# Fitting a minibinder to a putative bacterial AMP-binding enzyme

The surface covered by the binder is a patchwork of helices, strands and loops on a putative bacterial AMP-binding enzyme, with aromatic and aliphatic side chains lying among charged ones. The 79-residue minibinder meets it through its first and fourth helices.

Target: MQQRRGDLAVMHPDGYIEVRDRMKDIIITNGENVSSIEVEQCLYRHEAVLECAVIAVPHAKRGEVPKAFVTLKENAQVTEQELIQFCRHQIAAFKCPTTIEFTTLPKTSTGKIQKYLLREKEWIGFEKRIYGG

Starting binder: HEEERARRILALPLGYGRLMLAARGMSPEEIETSPEGRELLSMMERAFERLRERGELSIYAAIDEAREAYLEFMARAAQ

Modelled complex:
Amino acid sequence: MQQRRGDLAVMHPDGYIEVRDRMKDIIITNGENVSSIEVEQCLYRHEAVLECAVIAVPHAKRGEVPKAFVTLKENAQVTEQELIQFCRHQIAAFKCPTTIEFTTLPKTSTGKIQKYLLREKEWIGFEKRIYGG
Amino acid sequence: HEEERARRILALPLGYGRLMLAARGMSPEEIETSPEGRELLSMMERAFERLRERGELSIYAAIDEAREAYLEFMARAAQ
């Protein structure tokens, strides 16, 4: 069970807003700021989701867009499209992940998800993909 | 090979700036020649210099510097 997302869900809006001021938690898509934490909270509401992490990734048309990395619960079945549509029923469409990768998440020895490793993987070489090099 | 990786990481702020300008609808020519495009790319060169001076060569650090520069650029444009 993803108790850390439950803990974030009990945080009142003022505390959540202050946490969202950190640059690493912000996704800049089409000039709009999207909270990766808000998107993660949305995904955690789905019964199939064991863990997730949302980061900004490069996108040729929007600059950055949300991408989710999701570990599903044992024997759970859901598609990328189903999870994206699930989010669209709860938050504005521009905030929803554009892609979802089903994978295990990198963690520290204490179990903390290491988002920086996901960011490094997604941003390495992005200039070649965008520049047409 | 290690110096090539470092050079690529140091170039990321410029790549980020170009990505964000393209996302605003600027053509490759406009990015390189317009006053607005040249201003942002100049700010990204400063981000590059800060990375070089600190010697902290990670993709996350490079993108973080570039995003900070971009947010400053947007704040100036909103004045």
């Amino acid at each position: 069970m993803q108790q850390r997302r439950g803990d974030l869900a009990v945080m009142h809006p003022d505390g959540y807003i202050e946490v969202r001021d950190r640059m690493k938690d912000i996704i800049i898509t089409n000039g709009e700021n999207v909270s990766s934490i808000e998107v993660e909270q949305c995904l955690y509401r789905h019964e199939a989701v064991l863990e997730c992490a949302v980061i900004a990734v490069p996108h040729a048309k929007r600059g950055e867009v949300p991408k989710a990395f999701v570990t599903l619960k044992e024997n759970a079945q859901v598609t990328e499209q189903e999870l994206i549509q699930f989010c669209r029923h709860q938050i504005a469409a521009f905030k929803c992940p554009t892609t979802i990768e089903f994978t295990t998440l990198p963690k520290t020895s204490t179990g903390k998800i290491q988002k920086y490793l996901l960011r490094e993987k997604e941003w390495i070489g992005f200039e070649k993909r965008i520049y047409g090099g | 090979h290690e110096e090539e990786r470092a050079r690529r990481i140091l170039a990321l702020p410029l790549g980020y700036g170009r990505l964000m300008l393209a996302a605003r609808g600027m053509s490759p020519e406009e990015i390189e020649t317009s006053p607005e495009g040249r201003e942002l790319l100049s700010m990204m060169e400063r981000a590059f210099e800060r990375l070089r001076e600190r010697g902290e060569l990670s993709i996350y650090a490079a993108i973080d510097e570039a995003r900070e520069a971009y947010l400053e650029f947007m704040a100036r444009a909103a004045q």

All structures and binding outcomes here are computed estimates, and none has been measured. Each candidate is built from the best design so far, called the reference, and compared with it. Replacements are always in the binder.

## G15E + L71A

Binder Gly15 grazes target Phe126, while Leu71 rests on target Met23 and Ile28. What follows from enlarging one and trimming the other?

The modelled interface deteriorates, and the reference stays. Glu15 reaches the target's Phe126 and Glu127, bringing two negative charges together, while Ala71 loses its hold on the target. Repulsion and lost hydrophobic contact could both contribute.

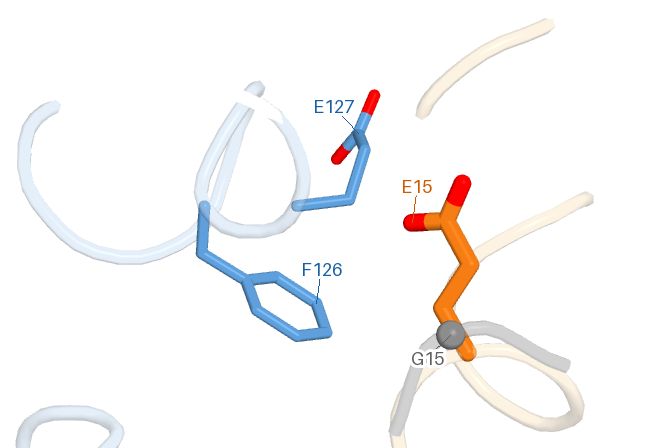
G15E beside target Phe126 and Glu127, with the old side chain gray, the new one orange and target residues blue. The close-ups each come from a single predicted structure, whose polar contacts are dashed; the discussion ignores those that don't recur across predictions.

## H1S + R24Q

Neither His1, at the binder's tip, nor Arg24, in helix 1, touches the target steadily. Does replacing them matter?

The pair is predicted to be helpful and enters the reference. Ser1 and Gln24 make no steady contact either, so the contacts leave this gain unexplained.

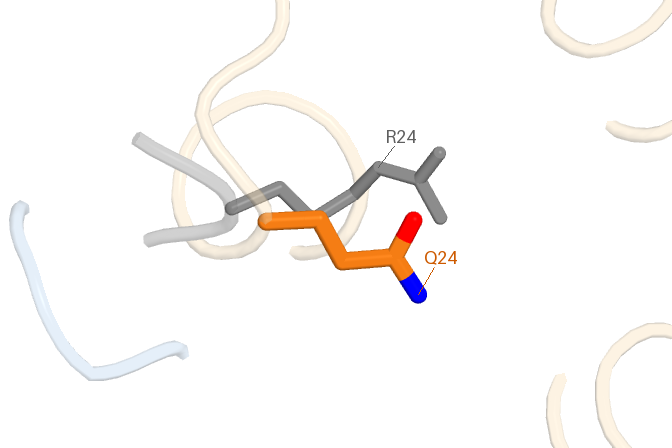
R24Q, with no target residue near enough to draw.

## R54G + I59M

Binder Arg54, in helix 3, lies near the like-charged target Arg20. Ile59, in helix 4, leans on target Glu120 and Ile124. How do glycine and methionine compare?

This candidate is expected to be a weaker binder and is dropped. Gly54 removes the charge pairing, but Met59 keeps only target Ile124. Glycine may loosen the helix, or flexible methionine may fit less well than branched isoleucine.

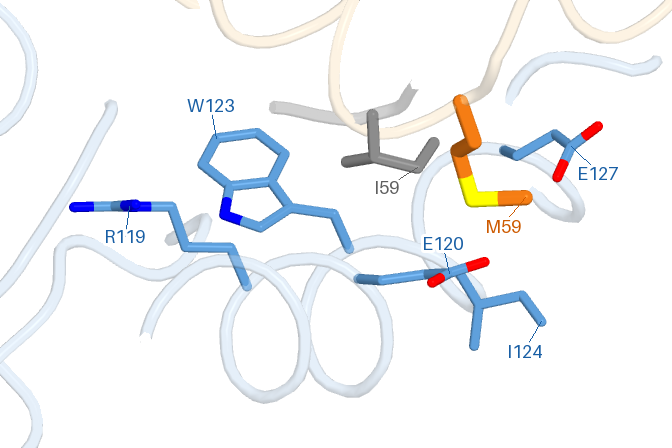
I59M among target Glu120, Trp123 and Ile124.

## A23V + E68L

Binder Ala23 touches target Arg62, and Glu68 has no steady partner in this reference. What does extra hydrophobic bulk do?

It is predicted to be harmful. Val23 adds target Lys61, and Leu68 meets target Arg20 and Met23, but binder Arg5, Leu19 and Met20 lose contact with target Glu120, Pro58 and Glu64, respectively. The added bulk may disturb how helix 1 sits.

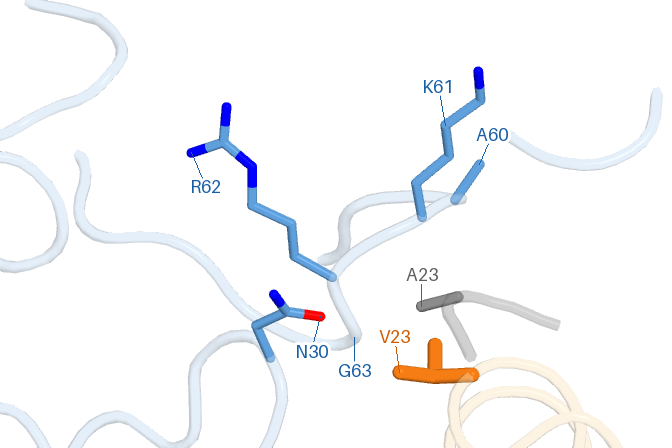
A23V near target Lys61 and Arg62.

## G15V + M20H

Binder Gly15 brushes target Phe126 and Glu127, while Met20 lies against target Ile28, Gly63 and Glu64. How do valine and histidine fare here?

The modelled interface deteriorates sharply, and the binder can no longer be placed reliably. Position 15 may have little room, and a rigid, polar histidine may be a poor substitute for pliable methionine.

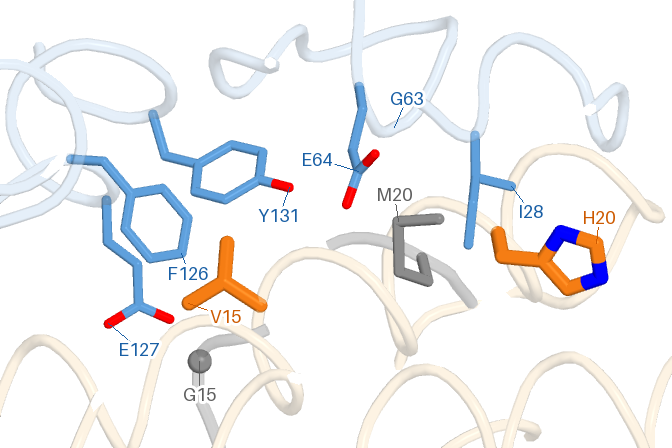
G15V + M20H laid onto the reference pose, near target Ile28, Gly63, Glu64 and Phe126.

## R67I + E72A

Binder Arg67 hydrogen-bonds to the backbone of target Met23, touches Ile28 and forms a salt bridge with Glu64. Binder Glu72 has no steady contact. What happens without these charges?

A much weaker binder is expected, with no dependable pose. Isoleucine can supply neither of arginine's polar bonds, which makes R67I the likelier cause, although it is not tested alone.

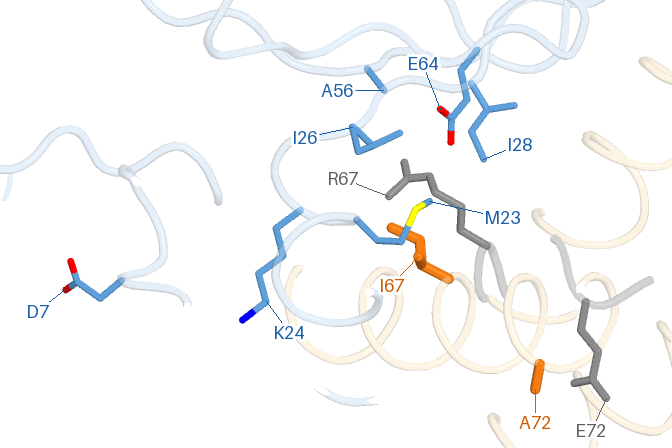
R67I + E72A with target Met23, Ile26, Ile28 and Glu64.

## I59P + Y70F

Binder Ile59 contacts target Glu120 and Ile124, and Tyr70 contacts target Ile28. What is the effect of a proline and one less hydroxyl?

The modelled interface deteriorates. Both new residues keep the old partners, so the contacts offer no explanation. Proline does lack the backbone NH available to isoleucine, which might matter.

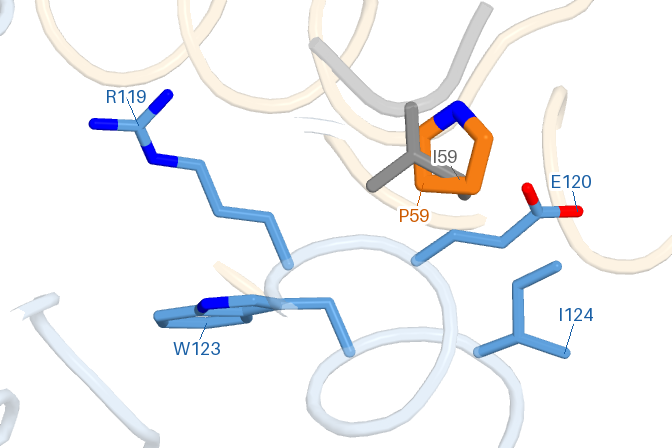
I59P near target Glu120, Trp123 and Ile124.

## R5I + Y16K

Binder Arg5 forms a salt bridge with target Glu120. Binder Tyr16 hydrogen-bonds to target Glu64 and lies against it and Trp123. How do isoleucine and lysine perform?

They are predicted to be very harmful, and the pose becomes uncertain. Lysine could pair with an acid but offers no flat ring for packing, and isoleucine cannot form a salt bridge. Either loss may be responsible.

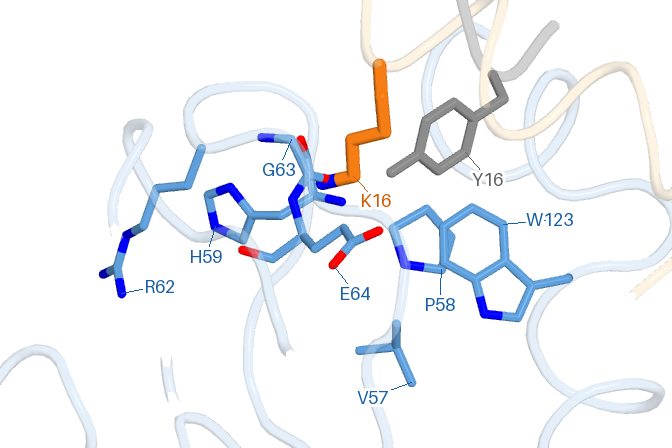
Y16K laid onto the reference pose, near target Glu64 and Trp123.

## R18Q + I59Y

Binder Arg18 skims target Tyr131, while Ile59 sits on target Glu120 and Ile124. What do glutamine and tyrosine bring?

The candidate is expected to be a far weaker binder. Yet Gln18 hydrogen-bonds to target Tyr131, Tyr59 keeps both partners, and binder Arg8 gains a salt bridge with target Glu127. Binder Leu19 does leave target Pro58, but the contacts hardly account for so large a decline.

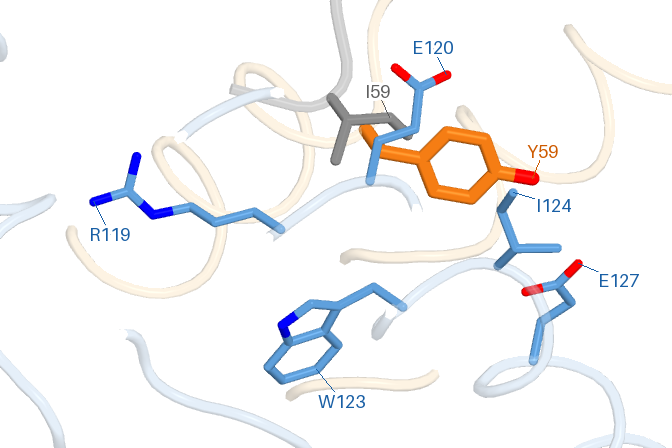
I59Y beside target Glu120, Trp123 and Ile124.

## L19P + I59D

Binder Leu19 nestles among target Pro58, Gly63, Trp123 and Phe126, and Ile59 meets target Glu120 and Ile124. Where do proline and aspartate lead?

The modelled interface deteriorates severely, leaving no trustworthy pose. Proline probably distorts helix 1 at a central contact, while aspartate would put a negative charge beside target Glu120.

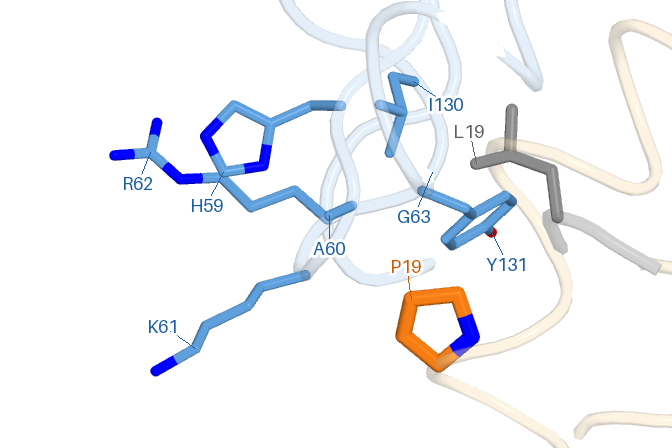
L19P laid onto the reference pose, near target His59, Ala60 and Gly63.

## Q24R + E68F

Binder Gln24 and Glu68 both lack steady contacts. What comes of restoring arginine and adding an aromatic ring?

The combination is predicted to be harmful, even though Phe68 reaches target Tyr16, Arg20 and Met23. Binder Arg24 still has no partner. Undoing part of the earlier gain may cost something, as may removing an acid near target Arg20.

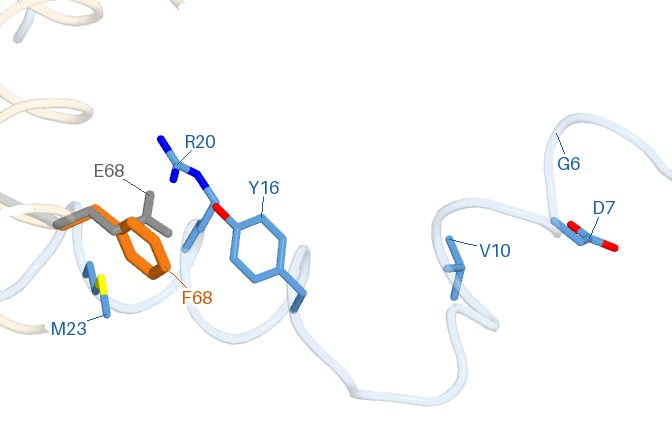
E68F near target Tyr16, Arg20 and Met23.

## M20R + I63F

Binder Met20 covers target Ile28, Gly63 and Glu64, and Ile63 abuts target Trp123. How does the interface respond to larger side chains?

A much weaker binder is expected, and no reliable placement emerges. Arginine, like histidine before it, may be too polar next to target Ile28, and phenylalanine may crowd target Trp123.

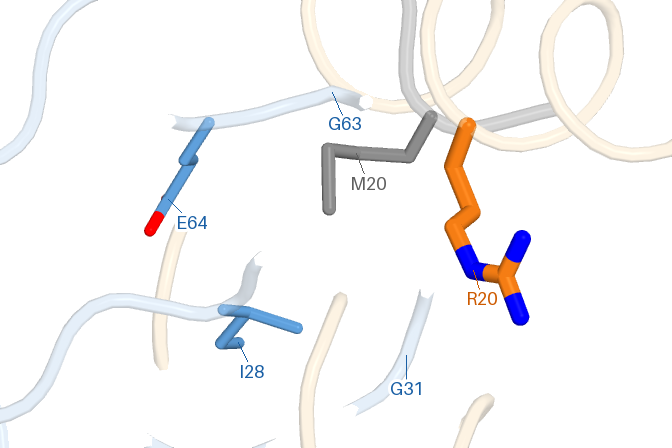
M20R laid onto the reference pose, near target Ile28, Gly63 and Glu64.

## L12E + E65I

Binder Leu12 rests against target Phe126, and Glu65 forms a salt bridge with target Arg20. What if the hydrophobic and acidic roles are exchanged?

The modelled interface deteriorates greatly. The binder shifts, Glu12 only grazes target Phe126 and Glu127, and Ile65 scarcely reaches target Arg20. Binder Leu19 also loses target Phe126. Each site seems to have received the chemistry that suits the other.

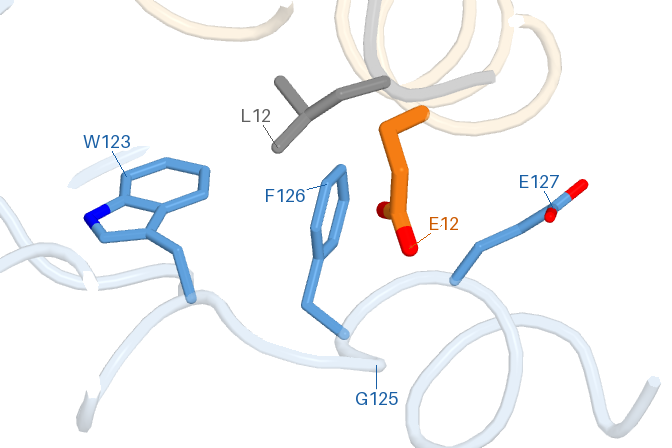
L12E near target Phe126 and Glu127.

## E56R + E68N

Neither Glu56, in a binder loop, nor Glu68 holds a steady contact. What does removing both acids do?

It is predicted to be harmless but brings no gain, so the reference stands. Arg56 finds no partner, and Asn68 just brushes target Met23. Position 68 may accept a small polar residue more readily than leucine or phenylalanine, and its charge looks dispensable here.

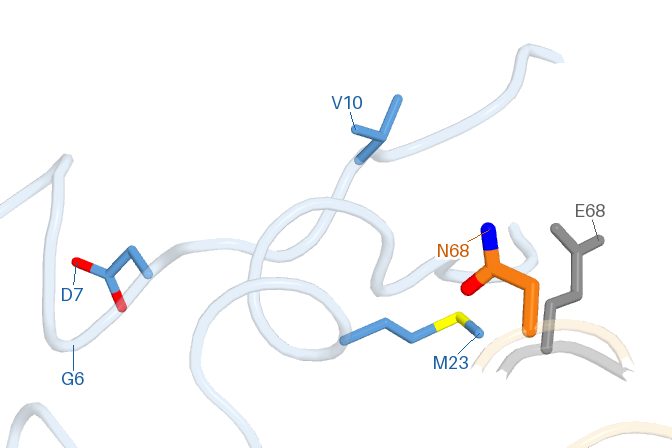
E68N near target Met23.

## E2R + L19F

Binder Glu2 has no steady partner, while Leu19 contacts target Pro58, Gly63, Trp123 and Phe126. What do a charge reversal and an aromatic ring change?

The modelled interface improves, and both replacements are carried forward. Phe19 gives up target Trp123 but adds His59, Ala60, Arg129 and Ile130. Binder Arg8 now pairs with target Glu127, while Arg5 loses target Glu120. The ring probably fills this hollow more fully. Arg2 touches nothing steadily, though its contribution cannot be separated.

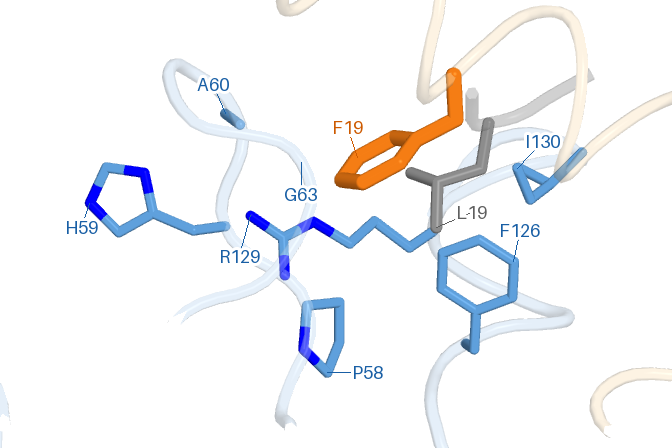
L19F among target Pro58, His59, Ala60, Gly63, Phe126 and Ile130.

## R8F + D64W

Binder Arg8 contacts target Glu127 and Tyr131, with a salt bridge to the first and a backbone hydrogen bond to the second. Binder Asp64 grazes target Lys24. How do aromatics compare?

They are predicted to be strongly harmful. Phe8 keeps both neighbours but neither polar bond. Trp64 spreads over target Arg20, Met23 and Lys24, and binder Ile63 loses target Phe126. Ring packing appears to be a poor trade for complementary charge.

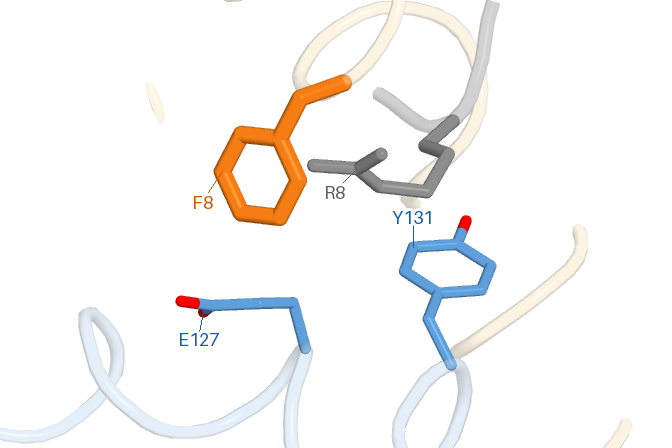
R8F beside target Glu127 and Tyr131.

## L12W + A23Y

In this reference, binder Leu12 touches target Glu127 and Ala23 touches target Lys61. What happens with large rings at both sites?

The candidate is expected to be a far weaker binder, without a credible pose. Crowding is plausible, and would agree with the earlier valine candidate if position 23 has little room beside the target's loop.

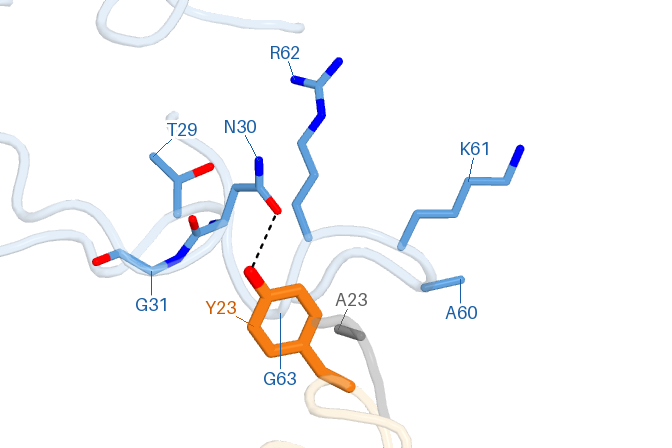
A23Y near target Ala60, Lys61 and Arg62.

## Y60D + A77Q

Binder Tyr60 lies on target Arg119 and Glu120, while Ala77 makes no steady contact. What results from aspartate and glutamine?

The modelled interface improves, and this candidate becomes the reference. Asp60 forms salt bridges with target Lys24 and Arg119, touches Tyr116 and makes a backbone hydrogen bond to Glu120. Binder Ile59 also gains a backbone hydrogen bond to target Glu120 and contact with Trp123, though Arg8 loses its salt bridge. Gln77 has no partner, so charge matching at position 60 is the likelier explanation.

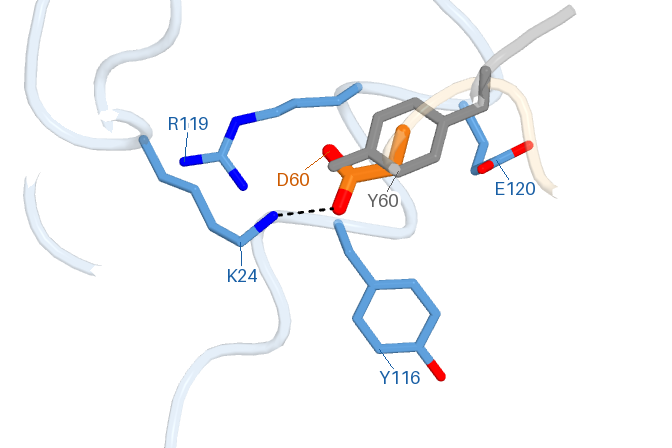
Y60D among target Lys24, Tyr116, Arg119 and Glu120.

## What this target wants from a binder

The best design overall carries H1S + E2R + L19F + R24Q + Y60D + A77Q. Its modelled interface is confident, and it is expected to be a much stronger binder than the starting design.

Final binder: SREERARRILALPLGYGRFMLAAQGMSPEEIETSPEGRELLSMMERAFERLRERGELSIDAAIDEAREAYLEFMARQAQ

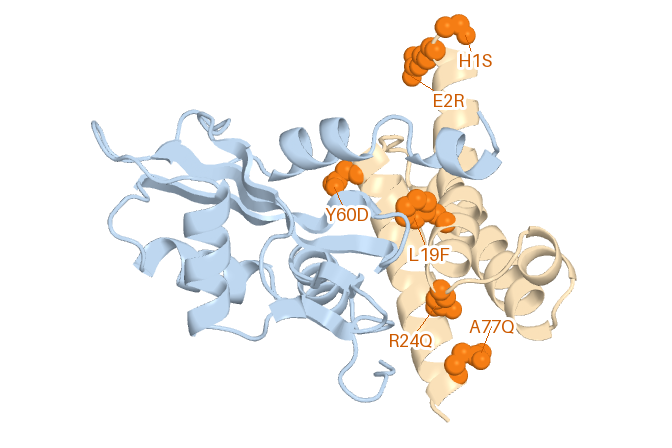
The final complex, with the target pale blue, the binder pale orange and side chains that differ from the start as orange spheres.

Because replacements come in pairs, preferences at single positions remain inferences. On binder helix 1, the predictions favor phenylalanine at 19, between target Pro58 and Phe126, supported by Leu12 on target Phe126 and Met20 on target Ile28. They also favor keeping binder Tyr16, whose ring meets target Trp123 while it hydrogen-bonds to Glu64, and small residues at binder positions 15 and 23.

On helix 4, they favor medium-sized hydrophobics, with Ile59 and Ile63 against target Trp123 and Leu71, beside Tyr70, against target Ile28. Around these, charges should match: binder Arg67 with target Glu64, and binder Asp60, Asp64, Glu65 and Glu68 with the basic patch of target Arg20, Lys24 and Arg119.

The predictions disfavor acids facing target Glu120 or Glu127, polar residues at binder position 20, proline at the helical contacts, and hydrophobic bulk in place of the acids of helix 4. Several candidates gain contacts and still fare worse in the models, so matching shape and charge appears to count for more than touching extra surface.